Replacements in a minibinder against a ribbon-helix-helix protein

The target is a ribbon-helix-helix domain-containing protein from a Rhodospirillaceae bacterium.

Target sequence: MTTLVNRNVVVDGRRTSMRLEPEMWEALEEVCRREDITVSEFCSIVDGIRGDGGLTAATRVCLLLYFRDVAQEKPRRTPRSATKILPAPASEMV

Starting minibinder sequence: EDEEEILEELERLARREPRGRRRRVRFFIKIFRMLLKEAKYGDPRRTRRGVKALKRIIERAAERYGGISDEIIELLEELADKLLEEAQ

All structures are predictions, and whether a replacement strengthens, weakens or maintains binding is decided by computation, not by measurement.

The first round makes F27A and R49E in the starting binder, which serves as the initial template. Should these be adopted, the target is predicted to be held far more weakly. In the template, F27 in helix 2 lies against the target's Y66, and R49 in helix 3 forms salt bridges with the target's D12 and D47. The variant cannot be placed reliably, so its contacts are unknown. Removing an aromatic ring and presenting an acid to aspartates could each be costly, and both replacements are discarded.

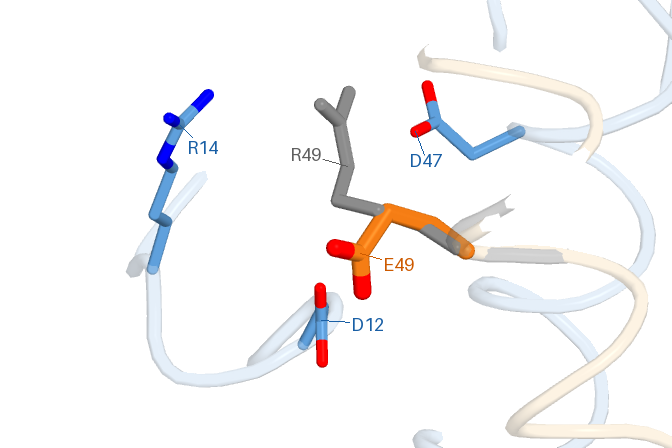
R49E near the target's D12, R14 and D47, with the variant laid onto the template's pose; the old side chain is gray, the new one orange and target residues blue. Only one of the repeated predictions is pictured each time, with dashes for its possible hydrogen bonds; some don't hold up in repeat predictions, and the text doesn't count them.

In round 2, the binder with R19K and R46I is expected to bind less avidly than the template. The template's R19 hydrogen-bonds to the backbone of the target's E73, while its R46 rests against the target's D47 and R50 and hydrogen-bonds to the backbone of G51. Isoleucine's side chain cannot make such a bond, but the variant's position is too uncertain to show what goes wrong. The template is unchanged.

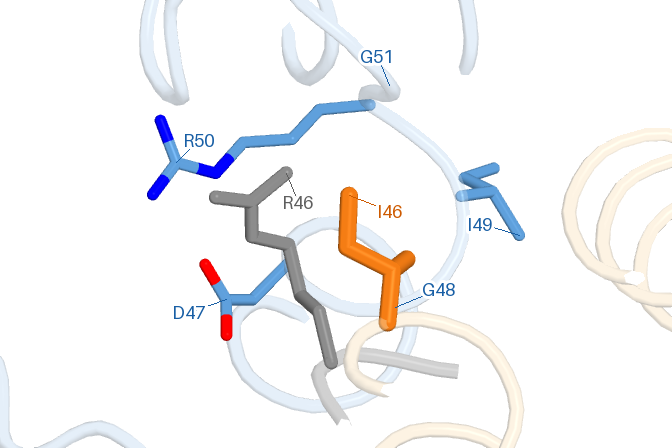
R46I beside target residues D47 to G51, with the variant laid onto the template's pose.

Round 3 revisits these positions with R19P and R46Q, which appear inconsequential for predicted binding. P19 gives up the bond to the target's E73, suggesting that it is dispensable. Q46 loses arginine's packing and its like-charge encounter with the target's R50, yet still bonds to the backbone of G51. A neutral polar side chain seems adequate here, but with no gain the pair is not carried forward.

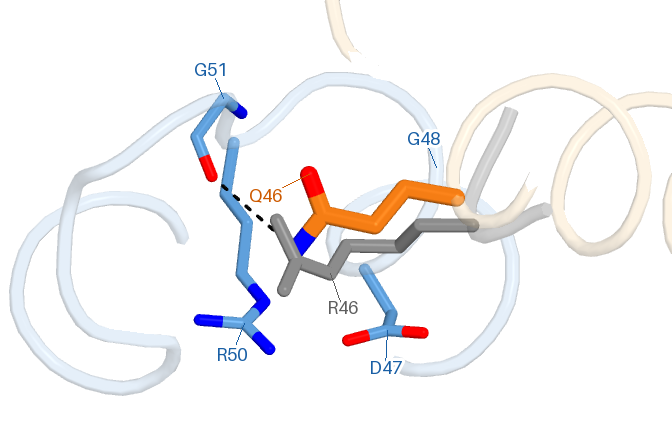
R46Q with the target's D47, G48, R50 and G51.

In round 4, the binder bearing K30M and E38Q, both in helix 2, outperforms the template by a wide margin in the prediction. K30 forms a salt bridge with the target's D69, whereas M30 settles against the target's L65 and Y66. Q38 touches the target's I49 just as E38 does, but without a charge. The binder's M34 also reaches the target's C62, while its R23 and R46 lose hydrogen bonds to the target's Y66 and G51. Uncharged side chains probably suit this hydrophobic surface better, since burying a charge means stripping away its water. Neither replacement can be credited alone, and both enter the template.

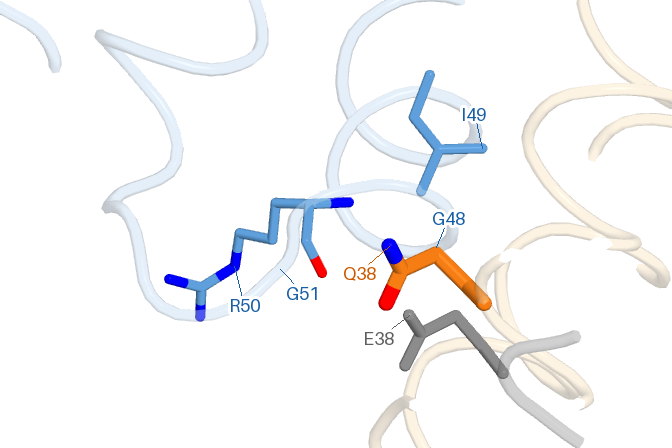
E38Q facing the target's G48, I49, R50 and G51.

Round 5 introduces L35M and L54N. Should they be adopted, the modelled hold on the target will be much weaker. L35 covers the target's G48 and I49, whereas M35 meets only I49. L54 sits against the target's I45, which N54 merely grazes. A polar amide in place of leucine at this hydrophobic contact is a plausible cause, although the two effects are not separated. Neither replacement is kept.

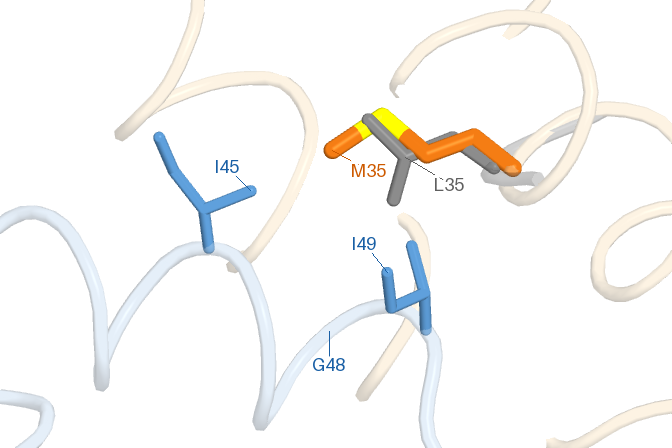
L35M with the target's I45, G48 and I49.

In round 6, the binder with F27N and R64K should, by prediction, bind far less avidly than the template. F27 lies against the target's E35 and Y66, but N27 finds no lasting partner. The binder shifts on the target, and its M30 leaves the target's L65. Since K64 preserves the salt bridge of R64 with the target's D36, the missing ring is the likelier explanation. The template stands.

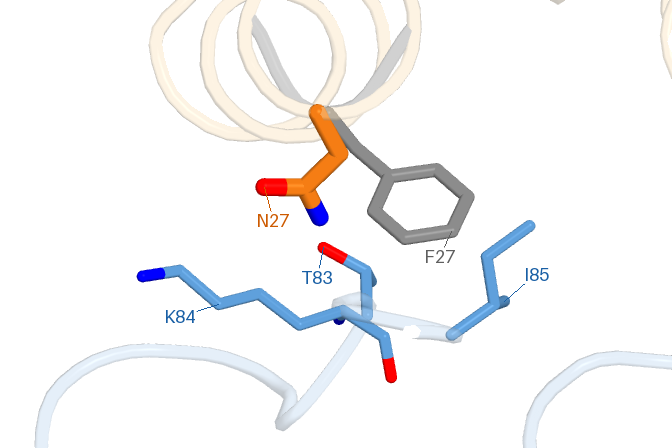
F27N with the target's T83, K84 and I85, the old binder being laid onto the new pose.

The replacements of round 7, Q38I and R49I, appear strongly detrimental to computed binding. I38 keeps the contact of Q38 with the target's I49. The isoleucine at binder position 49 still touches the target's D12, but cannot form arginine's salt bridges with D12 and D47. The bridge from the binder's R24 to the target's E35 disappears too. Lost charge pairing probably accounts for much of the decline, and the pair is dropped.

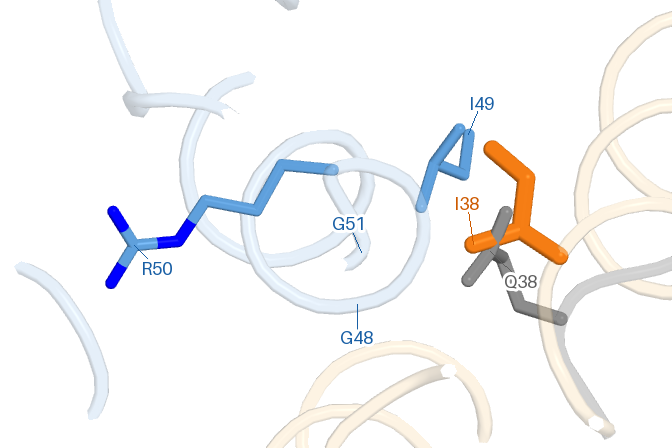
Q38I beside target residues G48 to G51.

In round 8, the binder bearing R23Y and M34Y greatly underperforms the template in the calculation. Y23 removes a like-charge approach to the target's R34, spreads over its Y66, V70 and E73, and bonds to E73 through the backbone. Y34 retains methionine's contacts with the target's I49 and L65 but not C62, and the binder's M30, L35 and Q38 each lose packing. The rigid rings may prevent helix 2 from seating closely, so that gains at one end are paid for along its length. Both are rejected.

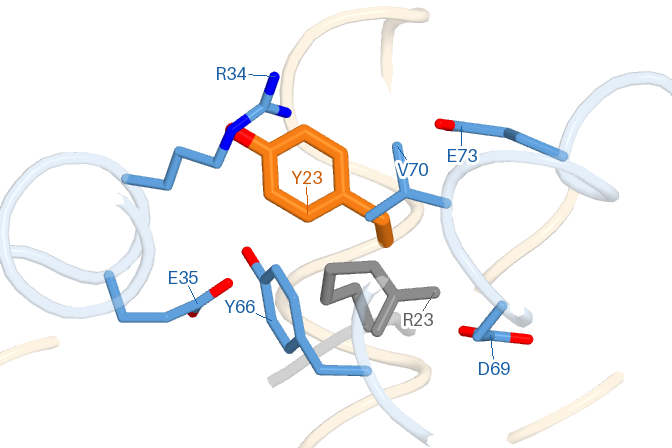
R23Y among the target's R34, E35, Y66, D69, V70 and E73.

Round 9 tests K37Y and R49N. Should these be adopted, the target is expected to be held more weakly. Binder position 37 has no persistent contact with either side chain. N49 only brushes the target's D12, and the salt bridges to D12 and D47 are gone. This points to position 49, where polarity alone seems a poor substitute for arginine's reach and charge. The template is retained.

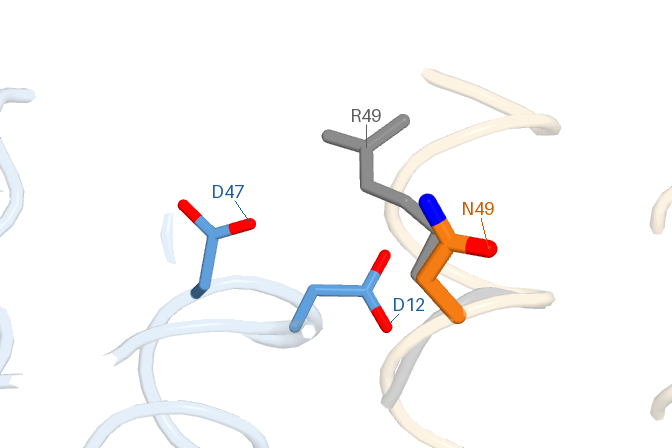
R49N with the target's D12 and D47.

In round 10, the binder with G50A and I57V, both in helix 3, is predicted to bind about as avidly as the template. The binder's G50 scarcely meets the target's S44, I45 and G48, while alanine's methyl group rests on I45. V57, shorter than isoleucine, keeps the target's I37 and E41 but no longer reaches I45. The gain and loss at this target residue may cancel, and neither replacement is adopted.

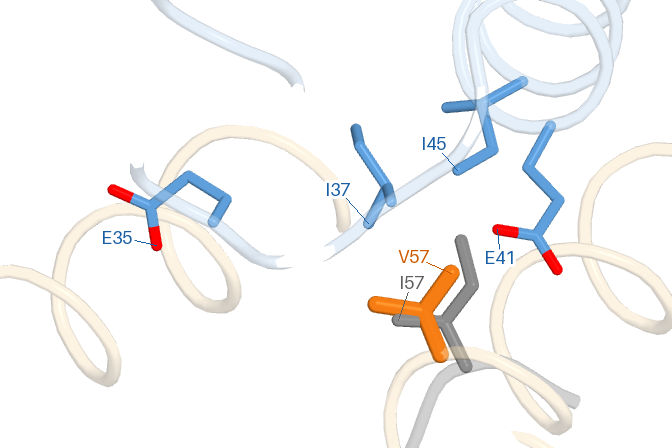
I57V with the target's E35, I37, E41 and I45.

Round 11 brings R23N and M30L, which appear to matter little for modelled binding. N23 ends the like-charge approach to the target's R34 and makes only glancing contact with its E35 and V70. L30 stays against the target's L65 but exchanges Y66 for V70. Position 23 apparently contributes little in this template, and a second aliphatic side chain seems acceptable at 30. The template remains as it is.

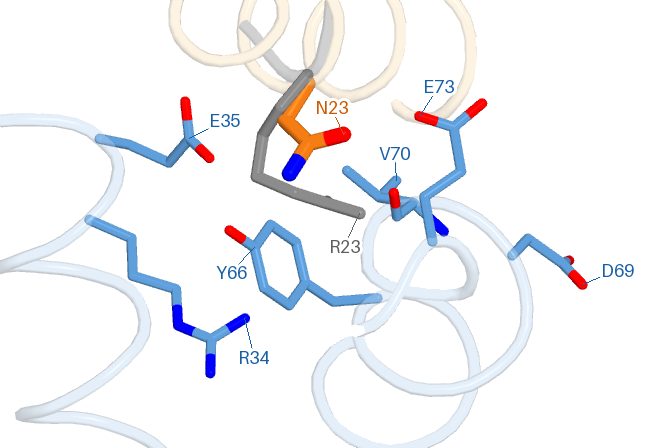
R23N near the target's R34, E35, Y66, D69, V70 and E73.

In round 12, the binder bearing R23F and R49Y is computed to fall far short of the template. F23 lies against the target's E73, with the positive charge near the target's R34 removed. Y49 hardly reaches the target's D12 and forms none of arginine's salt bridges. The result fits a need for positive charge at 49, though the ring at 23 may share responsibility. Neither is carried forward.

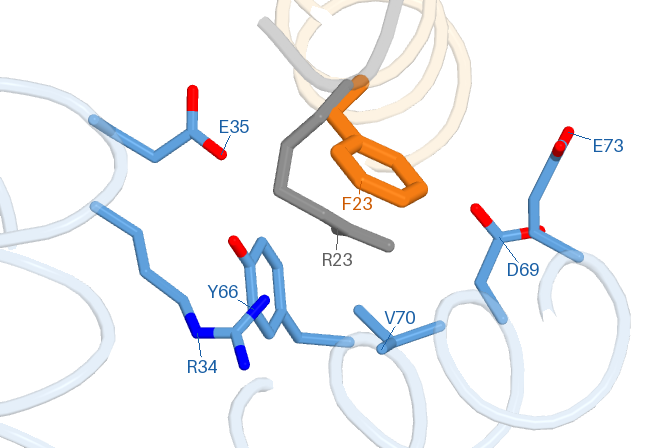
R23F with the target's R34, E35, Y66, D69, V70 and E73.

Round 13 combines F27Y and I57M. Should they be adopted, the predicted grip on the target will be far looser. Y27 keeps the target's Y66 but loses E35. M57 keeps the target's I37 and I45 while trading E41 for E35. The binder's M30 and M34 also lose the target's Y66 and C62, respectively. Two longer side chains near the same target residue, E35, may crowd the interface and disturb neighbouring packing. The pair is set aside.

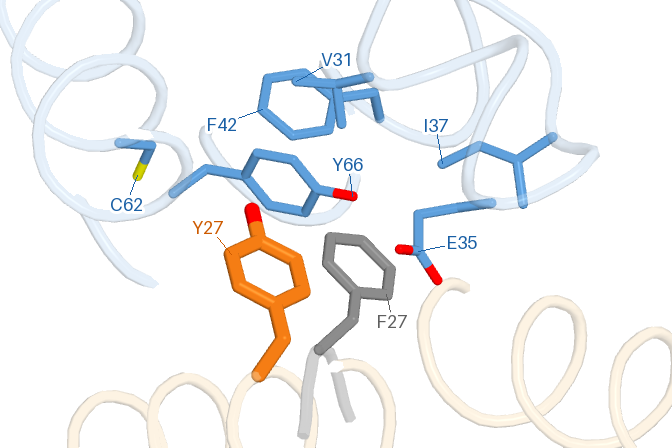
F27Y among the target's V31, E35, I37, F42, C62 and Y66.

In round 14, the binder with I31L and L35D is expected to bind roughly as avidly as the template. L31 meets the target's I45 as isoleucine does. D35 loses the target's G48 but remains against I49, and the binder's F27 gains the target's V31. Tolerance of an acid suggests that position 35 is partly exposed to water, and makes L54N the likelier source of the decline in round 5. The template is kept.

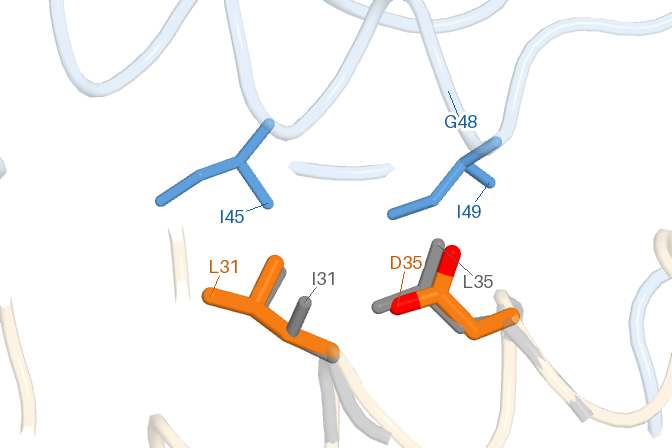
L35D and I31L with the target's I45, G48 and I49.

Round 15 pairs F27Y with L54V, and the combination appears neutral for predicted binding. This time Y27 holds both of phenylalanine's target partners, E35 and Y66, and adds I37. V54 preserves leucine's contact with the target's I45. Tyrosine can therefore be accommodated at 27, so the loss in round 13 probably reflects I57M or that particular pairing. Lacking an advantage, the replacements are not retained.

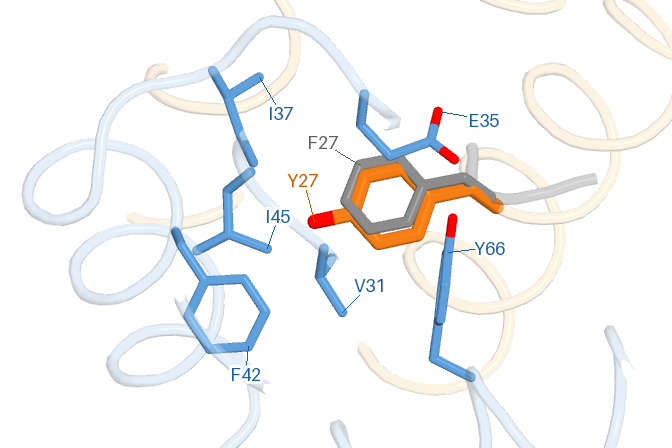
F27Y with the target's V31, E35, I37, F42, I45 and Y66.

In round 16, the binder bearing R23F and A53Y performs much worse than the template in the prediction. F23 rests on the target's V70 and E73, where arginine offers only a like charge near the target's R34. Y53 keeps alanine's contact with the target's S44 and adds packing and a hydrogen bond with D12. These added contacts do not explain the loss. Every variant with a ring at 23 fares badly, but always alongside another replacement, so the cause stays open. Both are discarded.

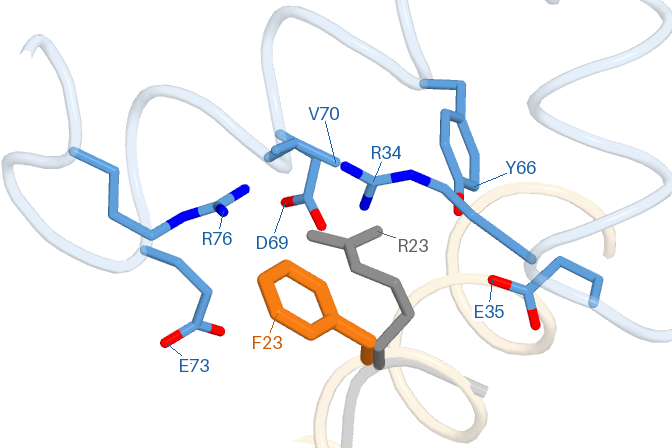
R23F near the target's R34, E35, Y66, D69, V70, E73 and R76.

Round 17 makes K37N and R49A. Should these be adopted, the target will be held more weakly, according to the model. N37, like the lysine before it, stays largely clear of the target. A49 makes only slight contact with the target's D12 and gives up the salt bridges with D12 and D47. As in round 9, the partner replacement lies outside the interface, which again implicates the missing arginine. The template does not change.

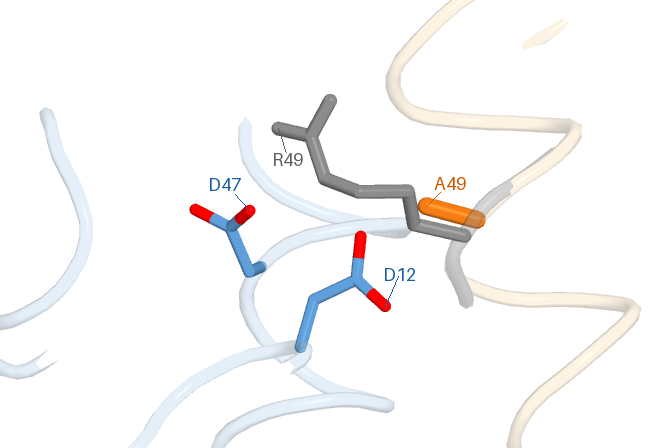
R49A with the target's D12 and D47.

In round 18, the binder with R33S and A53M is predicted to bind more avidly than the template. Binder position 33 has no regular contact before or after. A53 touches only the target's S44, whereas M53 extends to E41 as well. The binder's R26 gains a salt bridge with the target's E73, and its R24 and R46 gain hydrogen bonds to the backbone of the target's E35 and G51, although its L35 leaves the target's G48. Flexible methionine may fill space along the target helix that alanine leaves empty, but an indirect effect of R33S cannot be excluded. Both replacements join the template.

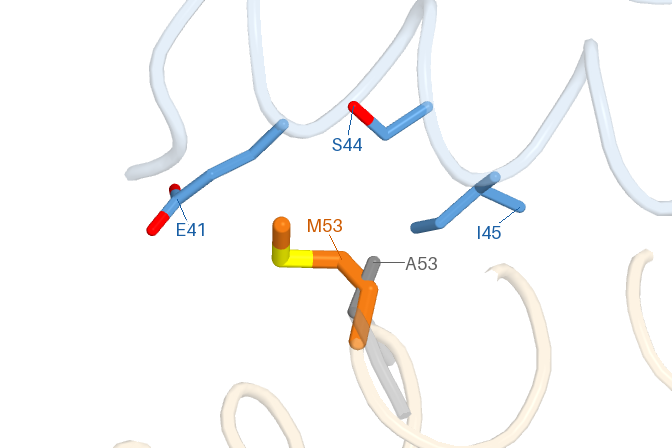
A53M with the target's E41, S44 and I45.

Round 19 introduces F27Y and R64Y, which appear highly detrimental to computed binding. In this template F27 nestles among the target's E35, I37, F42 and Y66, and R64 forms a salt bridge with the target's D36. No dependable placement emerges for the variant. Y64 cannot supply that bridge, and the hydroxyl of Y27 may fit poorly in the enclosed site, but its tolerance in round 15 cautions against blaming it alone. Neither is adopted.

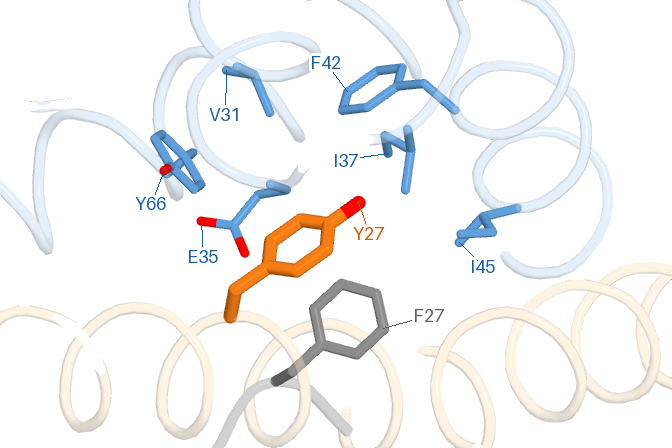
F27Y surrounded by the target's V31, E35, I37, F42, I45 and Y66.

The best design overall is the template from round 18, carrying K30M, R33S, E38Q and A53M. It is predicted to bind far better than the starting design, and its interface is modelled with confidence.

Final minibinder sequence: EDEEEILEELERLARREPRGRRRRVRFFIMIFSMLLKQAKYGDPRRTRRGVKMLKRIIERAAERYGGISDEIIELLEELADKLLEEAQ

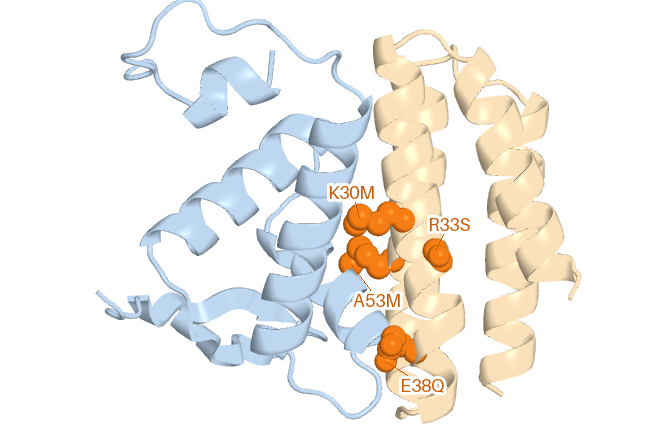
The final complex, with the target in pale blue, the binder in pale orange and the side chains that differ from the start as orange spheres.

Against this target, the predictions favor a hydrophobic centre supplied by binder helices 2 and 3. Position 27 calls for an aromatic ring against the target's I37, F42 and Y66, with phenylalanine a safer choice than tyrosine. Methionine or leucine at 30 and methionine at 34 cover the surface around the target's L65. Branched aliphatic residues suit 31, 54 and 57, around the target's I45 and I37. The preferred design also has neutral glutamine at 38, beside the target's I49, and methionine at 53, against its E41 and S44, although each was introduced with a partner.

Around this centre, the predictions favor positive charges facing the target's acids. The evidence is strongest for the binder's R49 near the target's D12, since every variant lacking it fares worse. The binder's R24, R26, R60 and R64 pair with the target's E35, D69 and E73, E41, and D36, respectively, though their individual worth is not established. Position 46 accepts arginine or glutamine, either able to bond to the backbone of the target's G51, and positions 19 and 35 allow some latitude. The replacements to avoid, judged from paired changes, are loss of arginine at 49, small side chains at 27, asparagine at 54, methionine at 57, and aromatic rings at 23, 34, 53 or 64.